The target is the putative gamma-glutamylcyclotransferase CG2811 isoform X1 from Lineus longissimus.

Target sequence: MTNYTRVLVYGTLLRGQPNHYLIQNKDNGEAKYIGIGQLQDRRPLVTATPYNIPFLLDVPGEGENITGEIFDVDDKMLKVLDDLENHPNFYQREIIPFTFKKDSQDKPTEDSTGSAWVYLMKEFNKKMLQLPFLKSYDSNDHLRSYKKRPAGRSREEHAKYLNDFVKGNNCDEN

Starting minibinder: SGEDEELEDMVFMLVIYVHILEEEVERARRAGDEEGYRRLLRMFERADAMMWRLWEYMKERRRRQ

Backbone model:
Amino acid sequence: MTNYTRVLVYGTLLRGQPNHYLIQNKDNGEAKYIGIGQLQDRRPLVTATPYNIPFLLDVPGEGENITGEIFDVDDKMLKVLDDLENHPNFYQREIIPFTFKKDSQDKPTEDSTGSAWVYLMKEFNKKMLQLPFLKSYDSNDHLRSYKKRPAGRSREEHAKYLNDFVKGNNCDEN
Amino acid sequence: SGEDEELEDMVFMLVIYVHILEEEVERARRAGDEEGYRRLLRMFERADAMMWRLWEYMKERRRRQ
């Protein structure tokens, strides 16, 4: 019997966004599209670093009620997503309540509720709160995505560098 | 070091500035303010280029240390 975990994504994993191919690749496991949901609490969605990476900041009550796409994923796919998000060292996922807005056929639904795992940035440099709060993420709408230079491939060093930058003075490692 | 922390803060503030300019460019575009749009777009492009240069400088500096 396959165990499915419900996740809600809001950034690069959305349909039409740069990392969605990971969800589509059956070698990564299985993912079933469930529909669109809106988080019941407001949280700031920002893009940061020169790479325009989306972050959902764990500051309930600020920002917007973010809409995202809901997928039921098997254990193999969940590991792929956790690896992408560098969970739990970078993003930490939590169970967050949401209201359904569209079903799996993208048709409007009656407002029912559910909960899903959502990747959050729980510790971060307070300067992140000075970035514009977005209603949604779309890499194709950002001017920088059209002018972005190709990035290098030093993944481990790159990930540590991003982590240190985003967490900055809020990091308690000395 | 305190100098490294200061450099990181300056980079962060530039990243914030670039994102704010992006919003202002889009606002001018929606308002039909052609001269404002062109001016803000140029400011954005210059700030974005500086942001990338400073970011790469910071990365290279930390690798050498």

All structures and outcomes below are computed predictions, and none has been checked by experiment.

## Variant 1: K59T

In the binder's second helix, K59 hydrogen-bonded to the target's Y51 and lay against Y161, to which its backbone also made a hydrogen bond. Changing it to threonine was predicted to strengthen binding, and this variant became the incumbent. T59 gave up the bond to Y51 but kept both interactions with Y161. A compact polar side chain may sit beside that ring more easily than a long, flexible lysine.

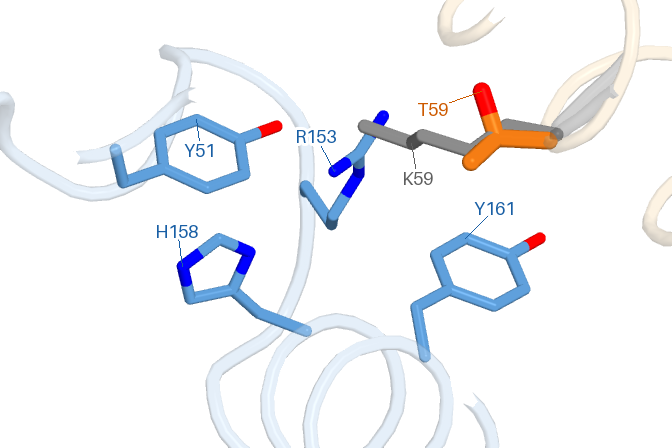
K59T near the target's Y51 and Y161, with the old side chain in gray, the new one in orange and target residues in blue. Each close-up shows one of several predicted models, with close polar atoms joined by dashes; the description keeps to bonds found in a majority of the models.

## Variant 2: D9E + H19N

On the first helix, D9 formed a salt bridge with the target's K127, while H19 hydrogen-bonded to the target's T47 and N52 and touched L131 and P132. The pair of changes ranked higher and was carried forward. E9 rested against K127 without the salt bridge, and N19 kept a bond to T47 and contact with L131 and P132. The smaller amide may suit this partly polar site, though neither change was tested alone.

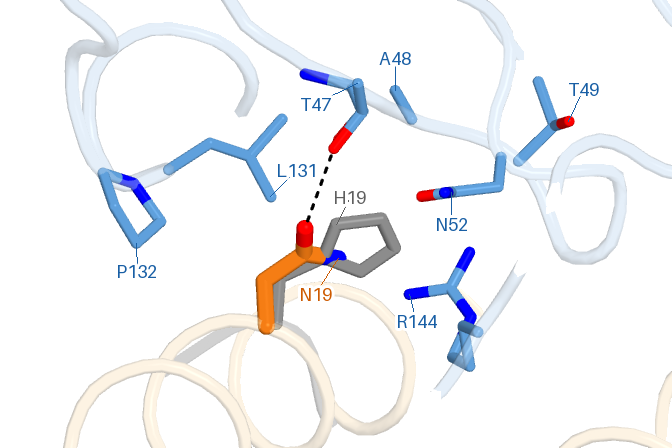
H19N among the target's T47, N52, L131 and P132.

## Variant 3: E23D + R62W

The binder's E23 lay against the target's P132, and R62 only grazed Y161 and D164. Predicted binding was essentially unchanged, so the incumbent stayed. D23 still reached P132, and W62 spread over Y161, D164 and N169, but the binder's R63 lost its salt bridge to E157. Gains and losses may have cancelled, or these peripheral contacts may count for little.

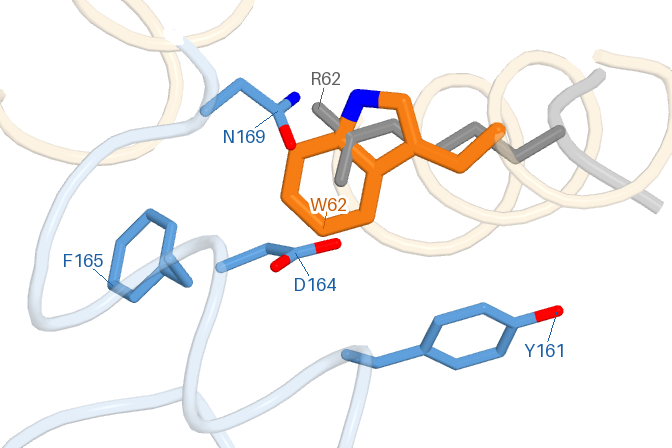
R62W beside the target's Y161, D164 and N169.

## Variant 4: W52I + M58V + T59M

All three changes fell in the second helix, where W52 covered the target's P50 and Y51, M58 brushed F165, and T59 met Y161. The variant ranked far lower than the incumbent. I52 left P50 and Y51 and only skimmed K147, V58 had no stable contact, and M59 lacked the backbone bond to Y161. The binder's W55 also lost Y161. Loosening this largely aromatic cluster probably did the damage, but the blame cannot be assigned to one change.

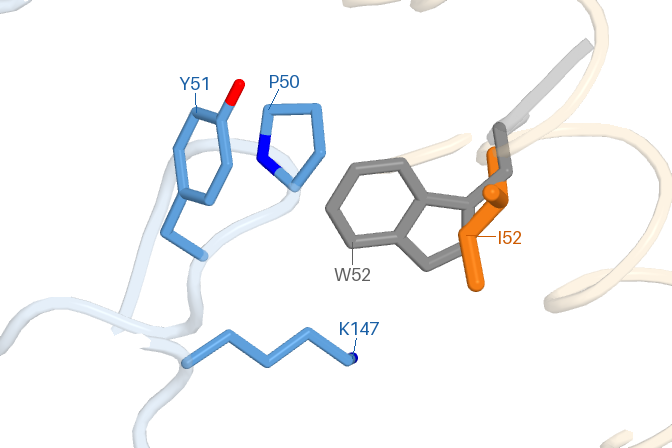
W52I near the target's P50, Y51 and K147.

## Variant 5: I16L + L41Y

I16 sat against the target's Q130 and L131, and L41 against L143. This combination ranked about level with the incumbent and was not kept. L16 retained only L131, which the binder's F12 now touched too, and Y41 stayed on L143. Both hydrophobic target residues remained covered, which may be what matters here.

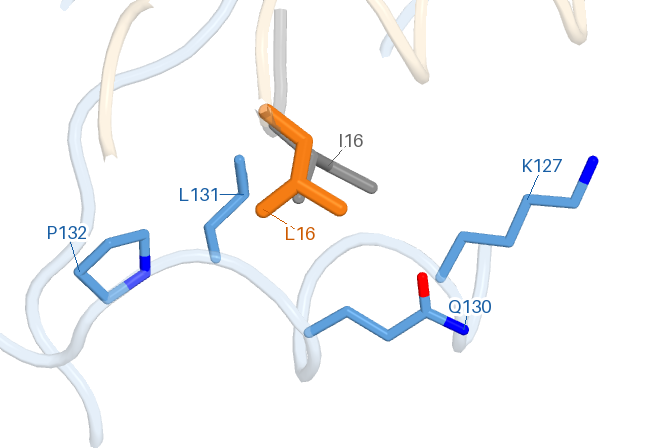
I16L next to the target's Q130 and L131.

## Variant 6: E5R

E5, near the binder's N-terminus, had no lasting contact with the target. Reversing its charge made no real difference to the ranking. R5 reached C171 in the target's C-terminal tail, but a touch at the fringe of the interface apparently added little.

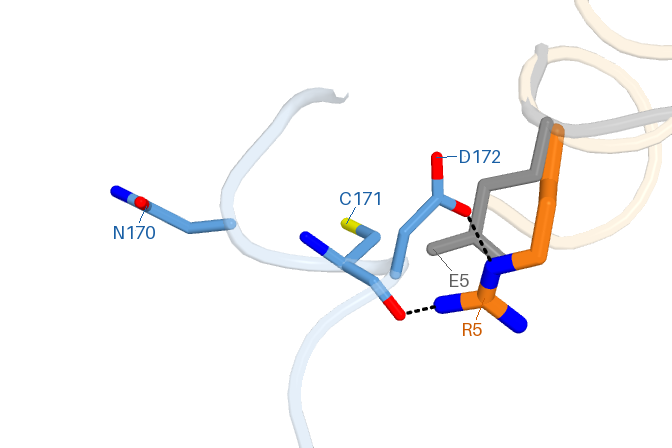
E5R by the target's N170, C171 and D172.

## Variant 7: E8W + E23H + R63V

In the incumbent, E8 touched the target's F165, E23 touched P132, and R63 formed a salt bridge with E157. The variant was a poorer predicted binder. W8 contacted D164 and F165, H23 remained on P132, and V63 only brushed E157 and Y161. The lost salt bridge is a possible cause, but variant 3 lost it too without falling in rank, so the contacts give no clear explanation.

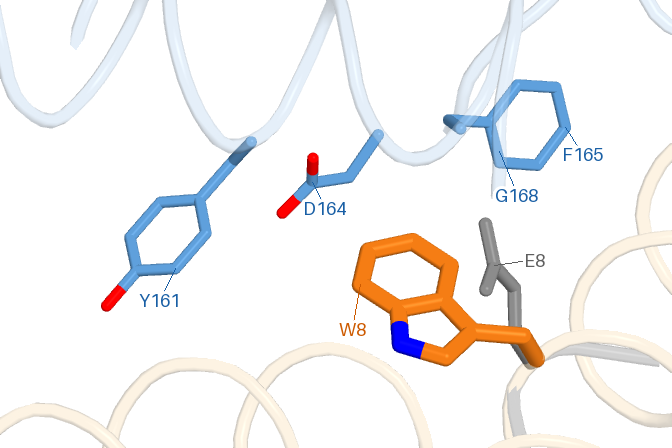
E8W near the target's D164 and F165.

## Variant 8: V15T + I20L + R62W

V15 nestled against the target's A48, T49 and F165, I20 lay on P132, and R62 was in faint contact with Y161 and D164. Together, the changes were predicted to weaken binding. T15 only skimmed T49, L131 and F165, whereas L20 kept P132 and W62 lay across Y161, D164 and F165. Since R62W had been tolerated in variant 3, the likelier culprit is the hydroxyl that V15T placed in a mostly nonpolar spot.

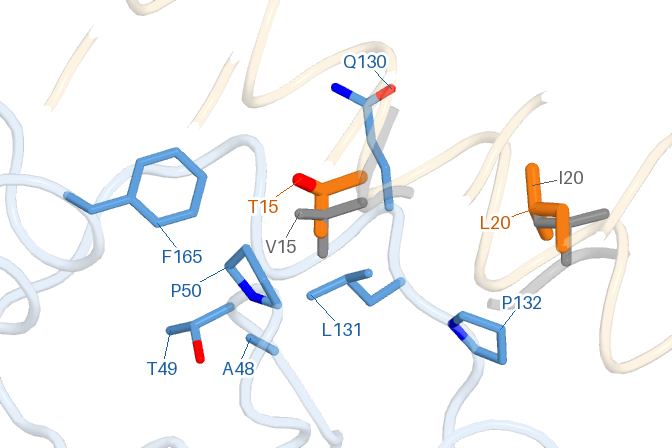
V15T and I20L with the target's A48, T49, L131, P132 and F165.

## Variant 9: E9D + I16L + F44H

The binder's E9 touched the target's K127, I16 touched Q130 and L131, and F44 lay over L143 and R144. The result ranked no better and no worse, leaving the incumbent in place. D9 restored the salt bridge to K127, L16 again held only L131, and H44 held only L143. The returning salt bridge brought no net gain, perhaps because a surface charge pair must compete with water.

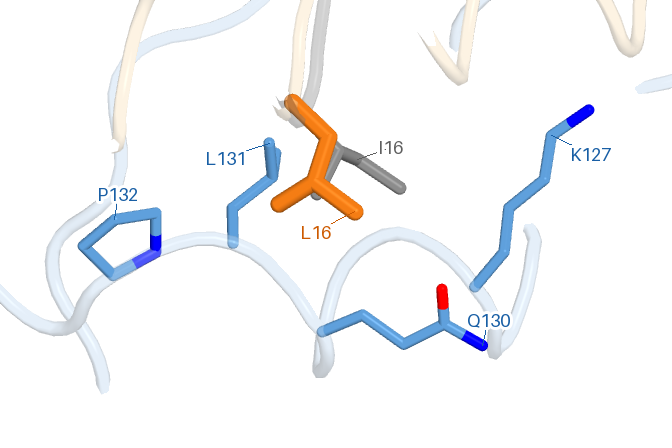
I16L alongside the target's K127, Q130 and L131.

## Variant 10: M58I

M58 made only glancing contact with the target's F165. With isoleucine there, predicted binding stayed about the same. I58 had no persistent contact with the target, so the methionine probably contributed little. That also makes M58V a less likely source of the drop in variant 4.

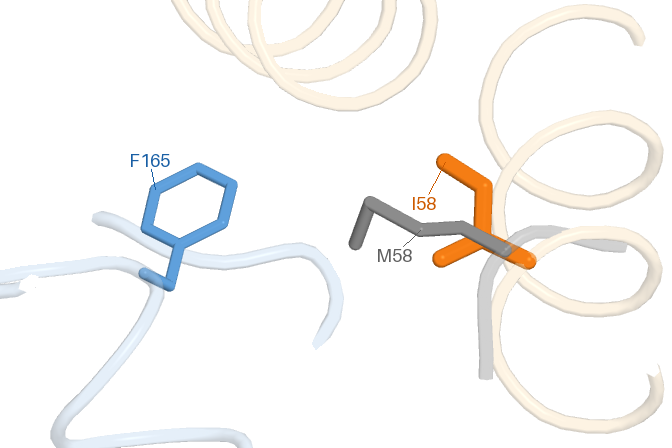
M58I near the target's F165.

## Variant 11: E8H + N19A + E23K

Along the first helix, E8 met the target's F165, N19 hydrogen-bonded to T47 while touching L131 and P132, and E23 met P132. This variant ranked alongside the incumbent without displacing it. H8 gained a hydrogen bond to the backbone of F165, while A19 and K23 touched only P132. The bond to T47 therefore looks dispensable, unless the new bond from H8 made up for it.

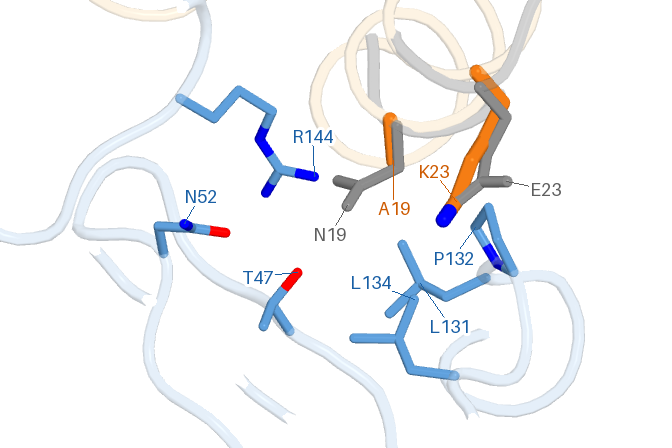
N19A and E23K near the target's T47, L131 and P132.

## Variant 12: E8D + F12D + R62P

F12 was tucked among the target's N125, K127, M128 and F165. E8 also touched F165, and R62 lightly met Y161 and D164. The variant ranked far worse, and no reliable bound structure was predicted, so its contacts cannot be described. F12D would put a charge where a hydrophobic ring had been, and proline at 62 could disrupt the end of the second helix. Either might account for the result.

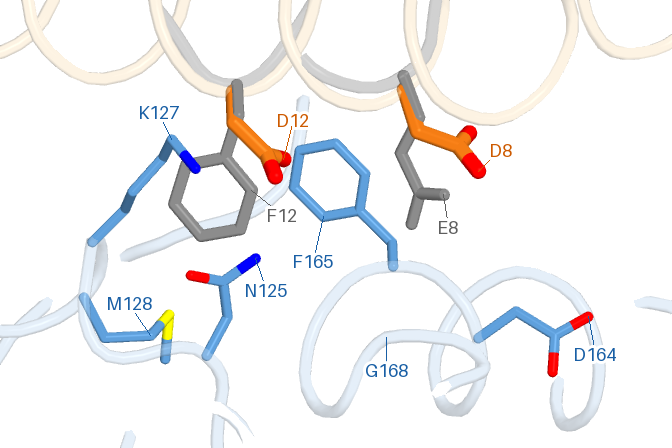
F12D and E8D, laid onto the earlier design's pose, near the target's N125, K127, M128 and F165.

## Variant 13: N19T + E22W + T59L

N19 was bonded to the target's T47, E22 touched L143 and hydrogen-bonded to the backbone of R144, and T59 made its backbone bond to Y161. Predicted binding was much weaker. T19 lost the bond to T47, and the bulky W22 contacted H142 and L143 and bonded to the backbone of D141 instead of R144. As in variant 4, position 59 lost its backbone bond and the binder's W55 lost Y161. That repetition casts suspicion on T59L, although W22 may also have been an awkward fit.

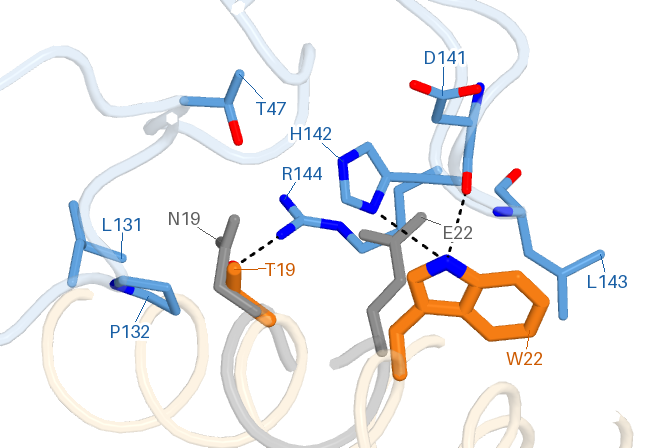
E22W and N19T near the target's T47, D141, H142, L143 and R144.

## Variant 14: F44Y + W52F + T59I

F44 rested on the target's L143 and R144, W52 on P50 and Y51, and T59 on Y161. The variant ranked lower. Y44 added a hydrogen bond to the backbone of L143, but F52 traded Y51 for K147 while keeping P50, and I59 lacked the backbone bond to Y161. Isoleucine is branched like threonine, so shape alone may not be enough at 59. The smaller ring at 52 is an equally plausible cause.

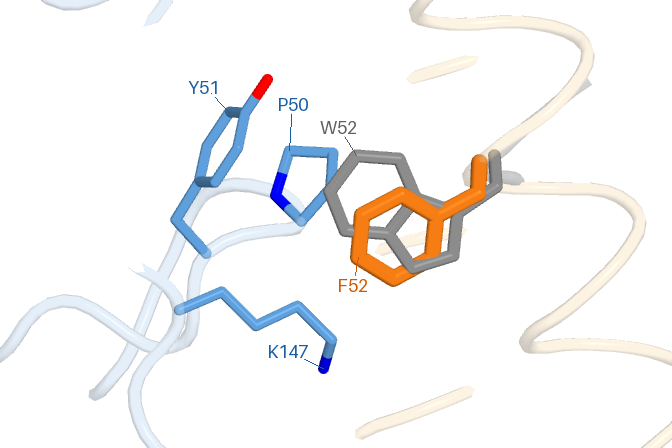
W52F beside the target's P50, Y51 and K147.

## Variant 15: E22A + F44H + R62K

E22 touched the target's L143 and bonded to the backbone of R144, F44 contacted both residues, and R62 grazed Y161 and D164. This was a better predicted binder, and it became the incumbent. A22 lay against L143 and R144, H44 kept L143, and K62 remained marginal. The target's R144 now also met the binder's E23 and hydrogen-bonded to the backbone of N19. Smaller side chains may have made room for that arginine. F44H had brought no net gain in variant 9, which hints at E22A without isolating it.

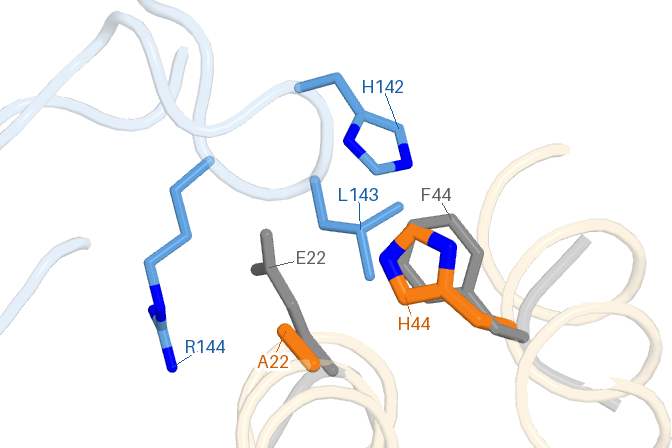
E22A and F44H by the target's H142, L143 and R144.

## Variant 16: E8Q

In the new incumbent, E8 only skirted the target's D164, F165 and G168. Swapping the acid for an amide left the ranking much as it was. Q8 hydrogen-bonded to the backbone of D164 and leaned on F165, but a bond at this edge probably did little more than replace one to water.

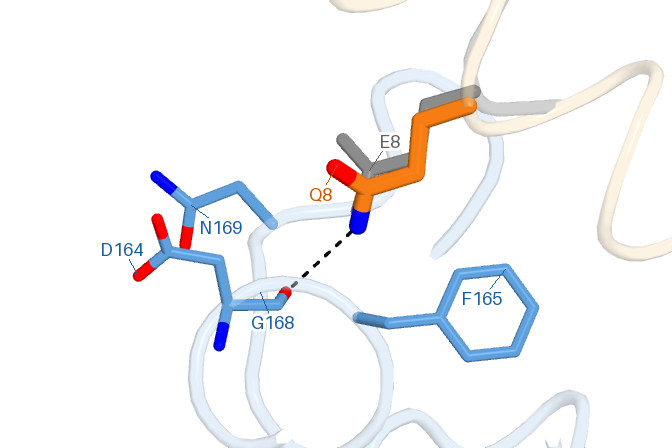
Q8 replacing E8 near the target's D164, F165 and G168.

## Variant 17: F12L

F12 still sat among the target's N125, K127, M128 and F165. The leucine variant was a comparable predicted binder and was not adopted. L12 lost M128 but kept the others. Read alongside variant 12, this suggests that the site welcomes a sizeable hydrophobic side chain but does not need an aromatic one.

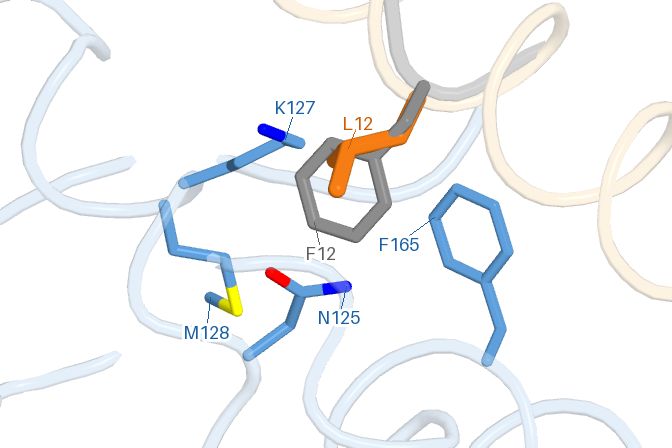
F12L among the target's N125, K127, M128 and F165.

## Variant 18: E23Q

E23 touched the target's P132 and formed a salt bridge with R144. Removing its charge had no appreciable effect on predicted binding, and the incumbent stood. Q23 kept P132 but lost R144, so the salt bridge is unlikely to have been the main source of the gain in variant 15.

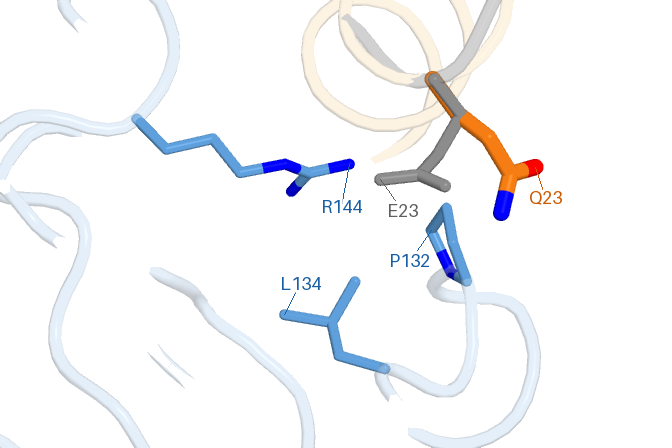
E23Q near the target's P132 and R144.

## What the predictions favor

The best design overall was variant 15, carrying D9E + H19N + E22A + F44H + K59T + R62K. It ranked far higher than the starting design, and its interface was predicted with confidence.

Final sequence: SGEDEELEEMVFMLVIYVNILAEEVERARRAGDEEGYRRLLRMHERADAMMWRLWEYMTERKRRQ

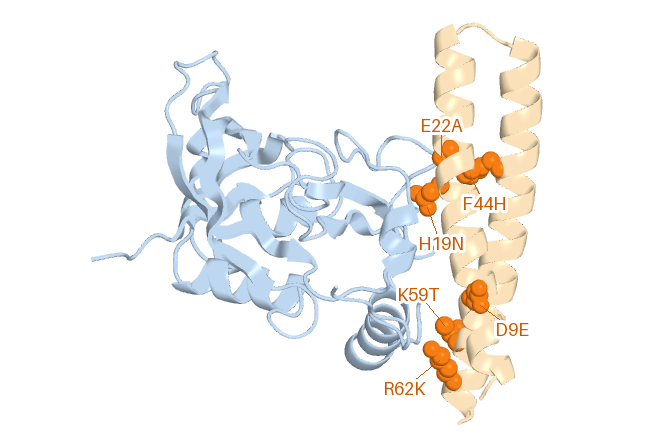
The final complex, with the target in pale blue, the binder in pale orange and side chains that differ from the start as orange spheres.

On the binder's second helix, the predictions favor tryptophans at 52 and 55 against the target's P50 and Y51, with W55 also reaching Y161 and F165, though W55 itself was never varied. Threonine is the preferred residue at 59, and K59T was the only improvement traced to a single change. Every variant with a hydrophobic residue at 59 or a smaller one at 52 ranked lower, always in combination with other changes.

On the first helix, the models favor nonpolar side chains facing the target's T49, M128, L131 and F165: phenylalanine or leucine at 12, valine at 15, and isoleucine or leucine at 16. Toward T47, L143 and R144, they favor modest size, with asparagine at 19 and alanine at 22, backed by histidine at 44 on the second helix.

Binder positions 5, 8, 23 and 58 appear more forgiving, and extra hydrogen bonds or salt bridges at the rim did not reliably help. The changes to avoid, all inferred from combined variants, are a charge at 12, a polar group at 15, bulk at 22, proline at 62, and anything that loosens the binder's hold on the target's P50, Y51 and Y161.